# Tuning a minibinder against a Variovorax DUF5329 protein

The target was a DUF5329 domain-containing protein from Variovorax, possibly just one domain of it: MNLIRFLQRLLATTAVALCVAGLAYATPSPSEQKVIETLIERVADHKSMKFMRNGEEHDAAEAARHLRAKYDHFKDKIVTAEDFIRLCGTRSEVTKVPYKVRTANKGTRNSADFLHEELRQVRRQAKV

The starting design was a 64-residue minibinder with two helices joined by a loop: SPELEETERDLEILAKMIKSAKKFGVEYENAGLYQDLAFQATFIQMEAIIKEYKRLERLRKRLQ

Here is the predicted structure of the unmutated complex.
Amino acid sequence: MNLIRFLQRLLATTAVALCVAGLAYATPSPSEQKVIETLIERVADHKSMKFMRNGEEHDAAEAARHLRAKYDHFKDKIVTAEDFIRLCGTRSEVTKVPYKVRTANKGTRNSADFLHEELRQVRRQAKV
Amino acid sequence: SPELEETERDLEILAKMIKSAKKFGVEYENAGLYQDLAFQATFIQMEAIIKEYKRLERLRKRLQ
């Protein structure tokens, strides 16, 4: 297939894809929604952490807003907080580069690892 | 060969399109604009162009 025909087909398929909306198949339970909301709040509360996304550094408030925007985007595919971390807190959709977090005392690590650690704490607190 | 030269030209064009799409996509994604129609169109197109780029890379190897 030559390049011009490829580009013509791409434009047509893009228009079709934008016109079809998938049905929502998944949603978190009320208790799991609370866990996810608590994770986002905990991110916002880590005010000294820096959140690294696509070569840009963001503060905690920006990171929490971004996680919420991404949560709203993926909401029909998320059942568990683990789904939320995988789909929203792990990597860029555009570049596929993993998100990073940085603190003075622990250095740089994957955002997913940080979020799983926070999730374990949230789940322990919910059991008490 | 004429086919190899056309393939290399197409690869160059697609590489420029990917670079532009990534720059646009990163700006919108970093701003959290996932529901913006221009972002969604760019993302769909970028994924398809990357796939076609990889297909042509394999073709170039066979033509060499």
């Amino acid at each position: 297939m030559n390049l011009i025909r490829f580009l013509q087909r791409l434009l047509a398929t893009t228009a079709v894809a934008l016109c079809v909306a998938g049905l929502a198949y998944a949603t978190p339970s009320p208790s799991e929604q609370k866990v996810i909301e608590t994770l986002i709040e905990r991110v916002a509360d880590h005010k000294s952490m820096k959140f690294m996304r696509n070569g840009e550094e963001h503060d905690a408030a920006e990171a929490a807003r971004h996680l919420r925007a991404k949560y709203d985007h993926f909401k029909d595919k998320i059942v568990t907080a683990e789904d939320f971390i995988r789909l929203c807190g792990t990597r860029s959709e555009v570049t596929k580069v993993p998100y990073k977090v940085r603190t003075a005392n622990k250095g740089t690590r994957n955002s997913a690892d940080f979020l799983h650690e926070e999730l374990r704490q949230v789940r322990r607190q919910a059991k008490v | 060969s004429p086919e190899l030269e056309e393939t290399e030209r197409d690869l160059e064009i697609l590489a420029k399109m990917i670079k532009s799409a990534k720059k646009f996509g990163v700006e919108y994604e970093n701003a959290g604009l996932y529901q913006d129609l221009a972002f969604q169109a760019t993302f769909i197109q970028m994924e398809a162009i990357i796939k076609e780029y990889k297909r042509l890379e394999r073709l170039r190897k066979r033509l060499q």

All structures were computed, so every effect on binding is a prediction and not a measurement.

The binder touched two regions. At the target's hydrophobic N-terminal stretch, from L3 to L18, it packed D10, I13, L14 and M17 from helix 1 and I44, Q45, I49 and E52 from helix 2.

The other region was more polar. Binder E29 hydrogen-bonded to target N54, S92, H66 and the E93 backbone, and binder N30 to target R53, N54 and E56. Binder Y34, in the loop, lay against the target helix bearing H66, A69, K70 and H73. Binder F39, F43 and M46 gathered around target V94, V26 touched target N54, and E47 formed a salt bridge with target K96.

Each design below mutated the binder and was compared with the template, the best design up to that point.

## 1. V26A and I44Y

The predicted grip of the V26A/I44Y variant neither tightened nor loosened. A26 still touched target N54. In helix 2, Y44 gave up target L18, kept T14, reached L10 and A17, and hydrogen-bonded to T13. Binder Q45 gained a hydrogen bond to target T14, but the E29 bond to target N54 and the E47 salt bridge disappeared. Gains and losses may have cancelled, and the template stayed.

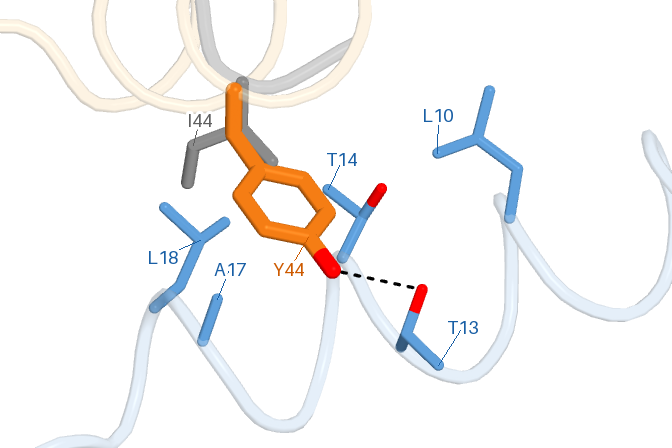
I44Y beside target L10, T13, T14, A17 and L18, with the old side chain gray, the new one orange and target residues blue. Dashes in these pictures mark polar contacts in a single prediction; some don't hold up in repeat predictions, and the text doesn't count them.

## 2. L63Q

The modeled complex suggested that L63Q loosened binding. Near the end of helix 2, L63 had made no lasting contact with the target, so the contacts did not explain why the variant could not be placed reliably.

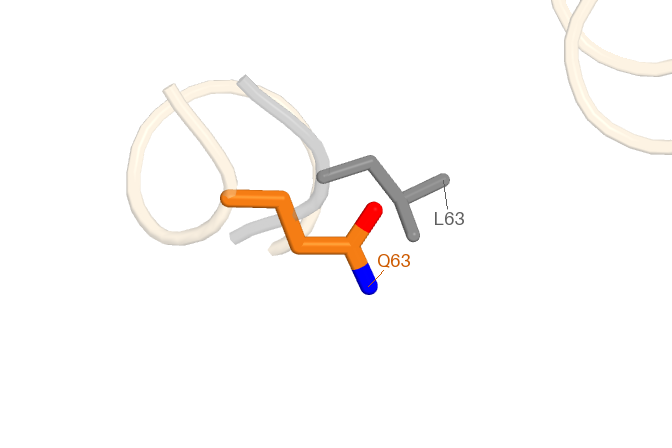
L63Q laid onto the template's pose, with no target residue close enough to draw.

## 3. L14V and Q35L

Here L14V with Q35L lowered predicted binding, and the pose became uncertain. L14 in helix 1 had packed against target L3, while Q35 in the loop had grazed target D72 and H73. Valine has a shorter reach, and leucine offers those polar neighbors no hydrogen bond, so either mutation could have contributed.

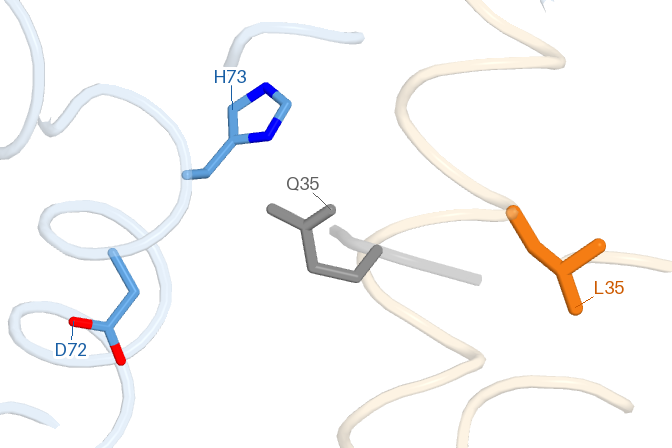
Q35L laid onto the template's pose, near target D72 and H73.

## 4. E29I

Introducing E29I was predicted to lower binding. Glutamate had hydrogen-bonded to target N54, S92 and the E93 backbone while packing against V94. Isoleucine's side chain cannot accept hydrogen bonds, a likely reason that no dependable pose emerged.

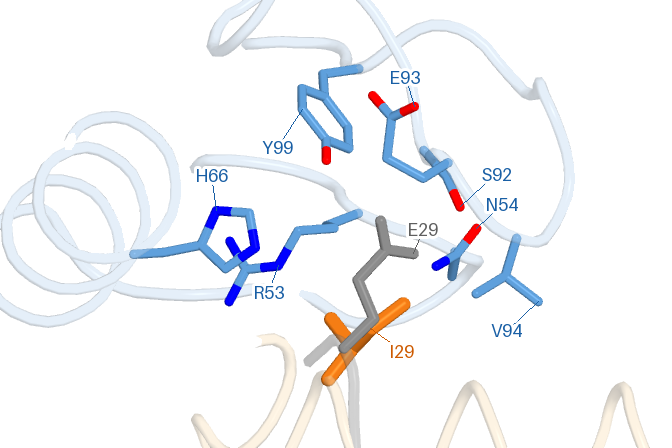
E29I laid onto the template's pose, among target R53, N54, H66, S92, E93, V94 and Y99.

## 5. Y34M and D36S

The modeled grip of the Y34M/D36S variant loosened, and its placement was unreliable. Methionine lacks the ring and hydroxyl of Y34, which had lain along the target helix and bonded to H66. D36, also in the loop, had no regular partner on the target, though its share of the loss could not be separated.

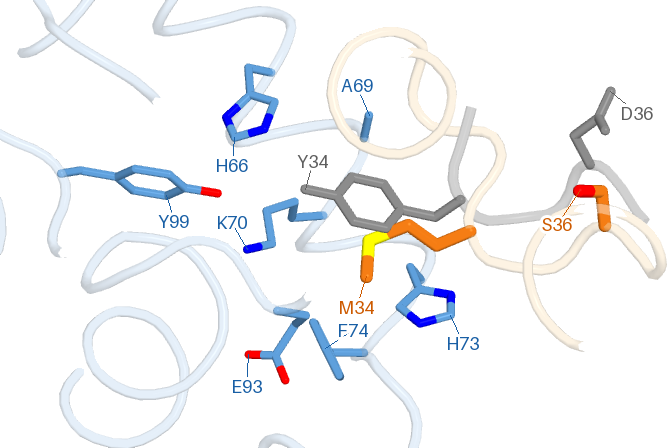
Y34M and D36S, with target H66, A69, K70, H73, F74, E93 and Y99.

## 6. I49R

The modeled complex suggested that I49R tightened binding. I49 in helix 2 had packed against target F6 and L10, whereas R49 found no lasting partner. Binder D10, I13 and L14 also let go of target L3.

Lost contacts alone could not explain a gain. Perhaps the charged side chain discouraged packing on the hydrophobic N-terminal stretch and favored a better-defined fit at the other region. This design became the template.

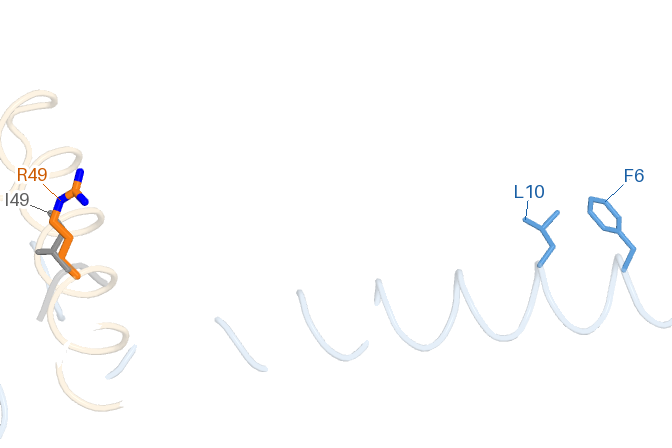
I49R beside target F6 and L10.

## 7. M46Y, A48Q and R62K

Here M46Y, A48Q and R62K, all in helix 2, together lowered predicted binding. Y46 kept methionine's packing on target V94 and added a hydrogen bond to its backbone. Positions 48 and 62 had no stable target contact before or after, and binder K22 shifted from target V94 to T95. These contacts did not account for the decline, and the mutations were dropped.

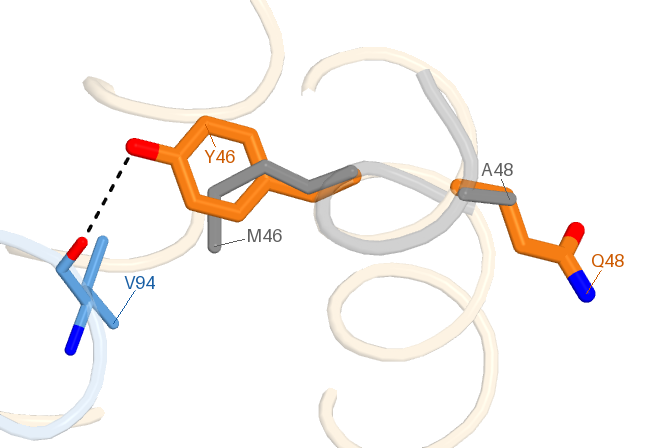
M46Y and A48Q, with target V94.

## 8. G25L and Q35K

Introducing G25L and Q35K was predicted to raise binding. G25 in helix 1 had hardly reached target V94, but leucine packed against it, while binder K22 and M46 lost their packing there. In the loop, Q35 had been hydrogen-bonded to target H73 in this template, whereas K35 only brushed target D72.

Hydrophobic cover for the valine was a plausible benefit, as was a positive charge near an aspartate, but neither was tested alone. Both mutations joined I49R in the new template.

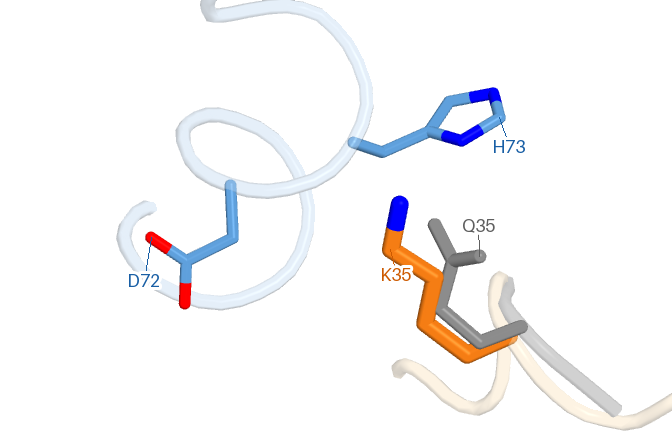
Q35K near target D72 and H73.

## 9. A41I

The predicted grip of the A41I variant was about unchanged. Neither side chain at this helix 2 position held a contact with the target, so the added bulk apparently had little to act on. The template kept its alanine.

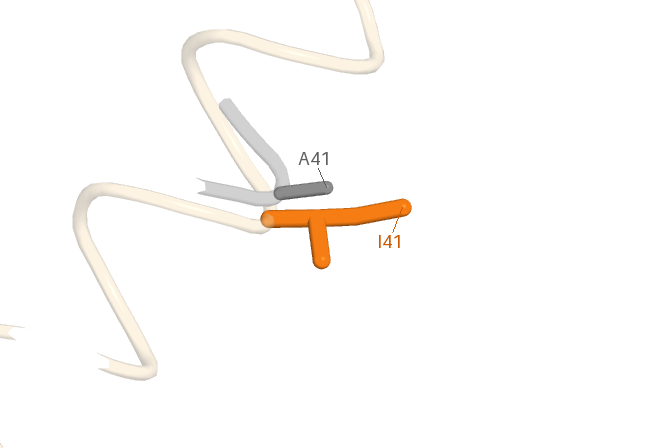
A41I, with no target residue near enough to draw.

## 10. Y34L

The modeled complex suggested that Y34L greatly loosened binding. Leucine still packed against target A69, K70 and H73 but lost both the packing and the hydrogen bond with H66. Binder E29 gained a salt bridge to target K70 while losing its bond to N54 and its packing on E93. Hydrophobic bulk alone seemed a poor substitute for tyrosine.

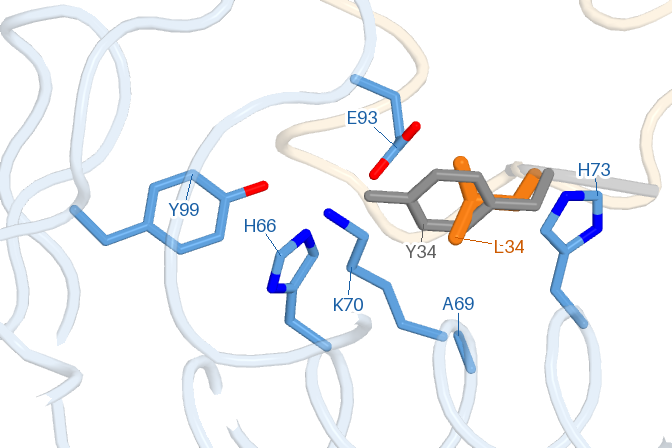
Y34L among target H66, A69, K70, H73, E93 and Y99.

## 11. E29K and F43K

Here E29K with F43K sharply lowered predicted binding and left no trustworthy pose. The first replaced a hydrogen-bond acceptor with a positively charged donor, near target K70. The second removed the helix 2 ring that had packed against target E93 and V94. Either could have been costly.

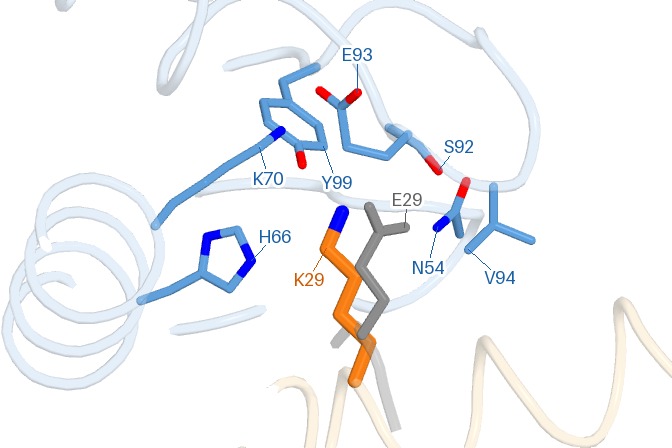
E29K laid onto the template's pose, among target N54, H66, K70, S92, E93, V94 and Y99.

## 12. Y34Q

Introducing Y34Q was predicted to lower binding substantially. Glutamine hydrogen-bonded to target E93 but kept only H73 of tyrosine's packing partners. Binder K35 settled against target D72. Binder E29 again traded its bond to target N54 for a salt bridge with K70, and it lay close to the like-charged E93. The new polar contacts apparently could not replace the ring's broad fit.

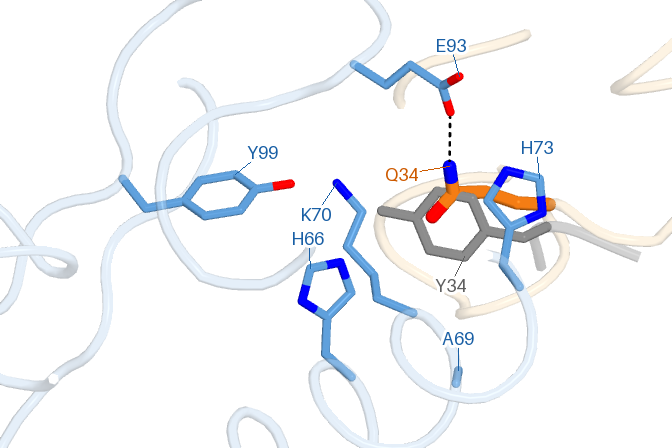
Y34Q among target H66, A69, K70, H73, E93 and Y99.

## 13. V26L, G32P and F39Q

The modeled grip of the V26L/G32P/F39Q variant loosened markedly, and its position was uncertain. In the template, V26 touched target N54 and V94, F39 packed on V94, and G32 skimmed target H66 and A69. Leucine might have crowded its site, proline strained the loop, or glutamine uncovered the valine. This design could not distinguish them.

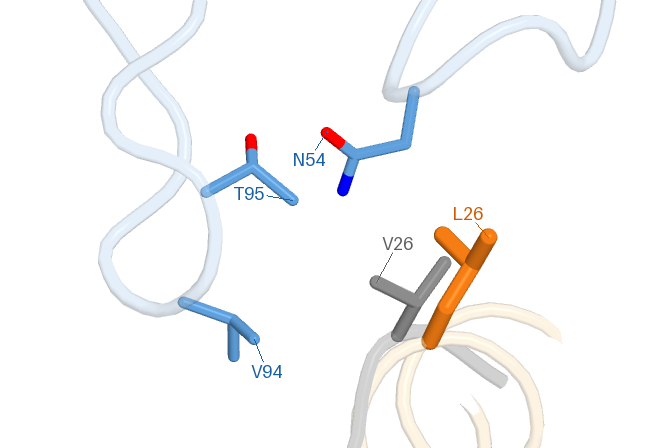
V26L laid onto the template's pose, near target N54, V94 and T95.

## 14. Y34K

The modeled complex suggested that Y34K severely loosened binding, with no reliable pose. Lysine removed the ring and brought positive charge toward target K70. Since uncharged replacements had also fared poorly, the loss of tyrosine's shape and its bond to target H66 was the likelier common cause.

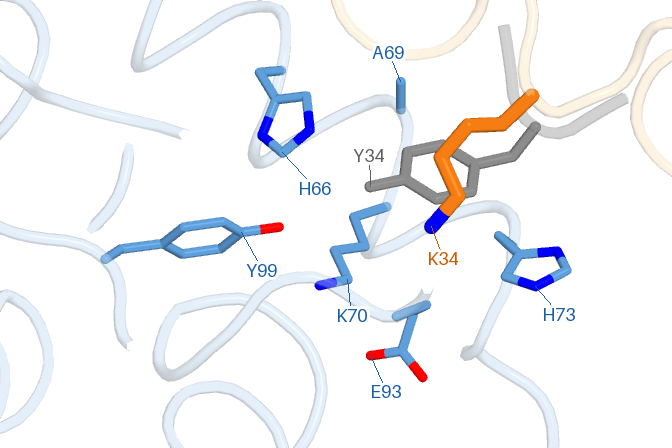
Y34K laid onto the template's pose, among target H66, A69, K70, H73, E93 and Y99.

## 15. V26A

Here V26A alone lowered predicted binding. Valine in helix 1 had packed against target N54 and V94, while alanine merely grazed them and T95, suggesting that it underfilled the space. The same mutation had been part of a neutral pair in design 1, but that was with I44Y and on an earlier template.

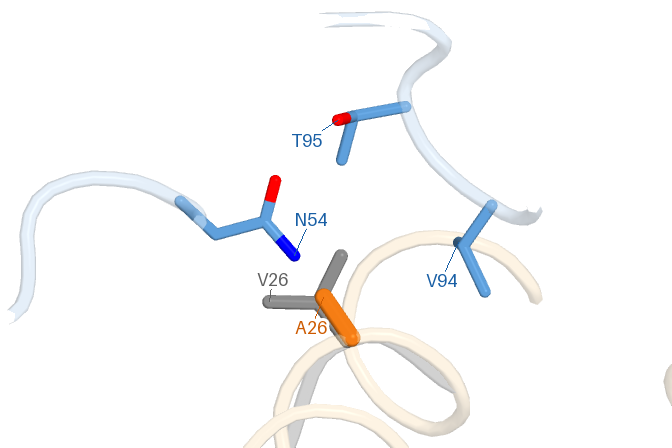
V26A near target N54, V94 and T95, with the template laid onto the new pose.

## 16. A21M, E29Q and R49I

Introducing A21M, E29Q and R49I was predicted to lower binding steeply, and the variant found no convincing pose. Neither A21 in helix 1 nor R49 had been in steady touch with the target. E29Q kept glutamate's length but removed its charge, probably weakening its bonds to target S92 and the E93 backbone. R49I also reversed an earlier gain, so the loss could not be assigned to E29Q alone.

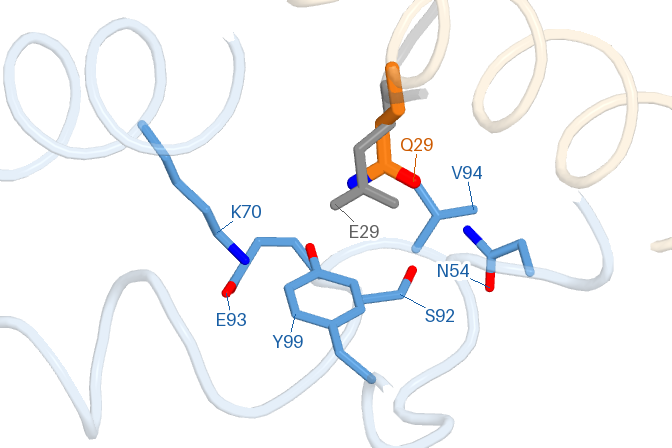
E29Q laid onto the template's pose, among target N54, K70, S92, E93, V94 and Y99.

## 17. E29D

The predicted grip of the E29D variant loosened. Aspartate kept the hydrogen bonds to target N54, S92 and H66 and still touched V94, but lost the E93 backbone bond and the packing on S92 and E93. Binder V26 also slipped off target V94, and Y34 stopped packing on target H66. With the charge preserved, the result suggested that length mattered too.

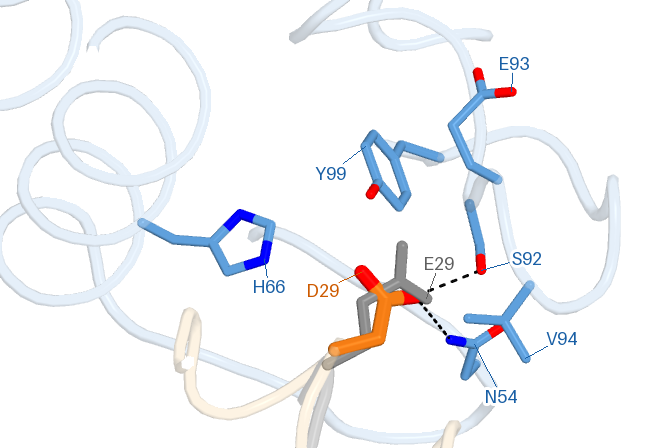
E29D among target N54, H66, S92, E93, V94 and Y99, with the template laid onto the new pose.

## 18. L25F

The modeled complex suggested that L25F greatly loosened binding. Leucine had packed against target V94, but the phenylalanine variant could not be positioned with confidence. Both side chains are hydrophobic, so the larger, rigid ring may have been the wrong shape for this spot.

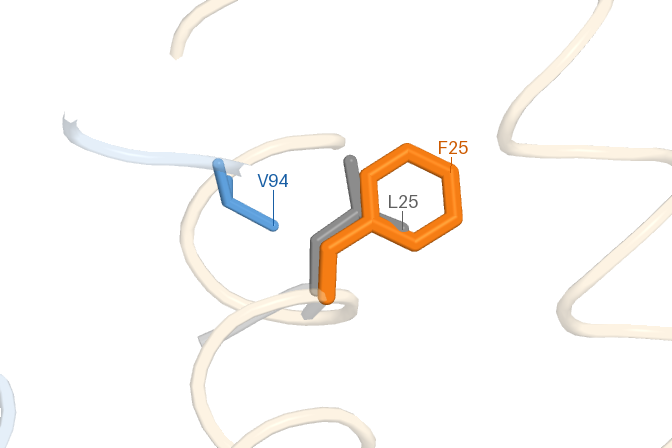
L25F beside target V94.

## 19. N30D, Q45I and M46Y

Here N30D, Q45I and M46Y together raised predicted binding. At the end of helix 1, D30 kept its backbone bond to target R53 and exchanged asparagine's bonds to N54 and E56 for a salt bridge with R53 and a hydrogen bond to H58. Y46 packed on target V94, which M46 had only grazed in this template, and bonded to its backbone. Position 45 stayed clear of the target. Binder E29 lost its bond to target N54, and Y34 its packing on target A69.

The salt bridge was a plausible source of the gain, but no mutation was isolated, and Y46 had made the same contacts in the weaker design 7. All three were kept.

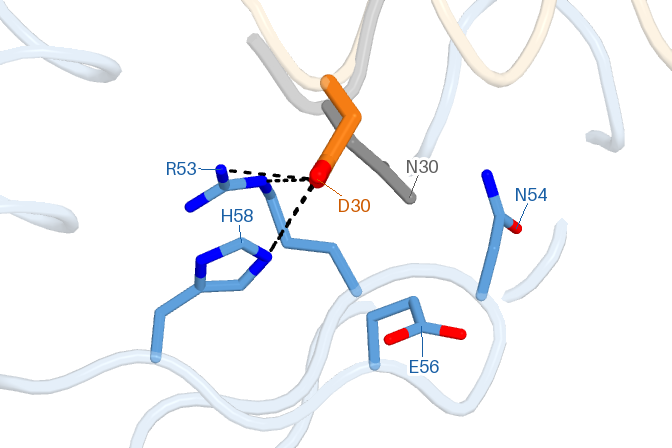
N30D among target R53, N54, E56 and H58.

## What the predictions favor

Design 19 was the best overall, with a confidently modeled interface and far better predicted binding than the start. It carried G25L, N30D, Q35K, Q45I, M46Y and I49R.

Its sequence: SPELEETERDLEILAKMIKSAKKFLVEYEDAGLYKDLAFQATFIIYEARIKEYKRLERLRKRLQ

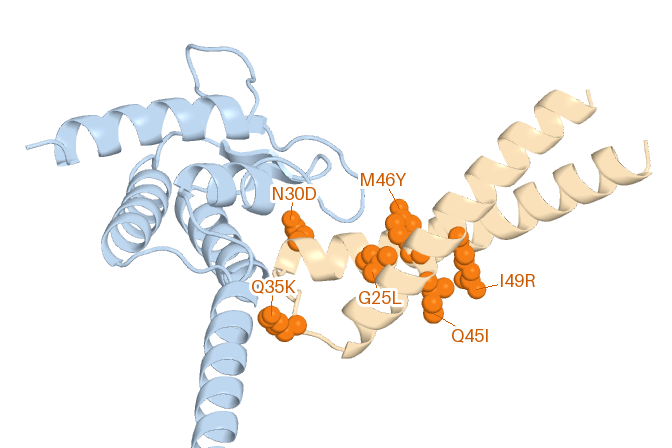
The final complex, with the target pale blue, the binder pale orange and the side chains that differ from the start as orange spheres.

The predictions favored a binder centered on the target's S92 to T95 loop, the neighboring helix and the strands bearing R53 and H58. Contacts with the hydrophobic N-terminal stretch were absent from the best design.

The clearest preferences were for glutamate at binder position 29, with the charge and reach to bond to target S92 and the E93 backbone, and tyrosine at 34, lying against target H66, K70 and H73. Around target V94, the models favored well-fitted hydrophobic side chains: leucine at 25 and valine at 26, alongside F39 and F43, which were never changed alone. Arginine was preferred to isoleucine at 49 despite making no lasting contact. Aspartate at 30 facing target R53, lysine at 35 and tyrosine at 46 had support only in combinations.

The predictions argued against shortening E29 or removing its negative charge, replacing Y34 with a nonaromatic residue, shrinking V26, or enlarging L25 to phenylalanine.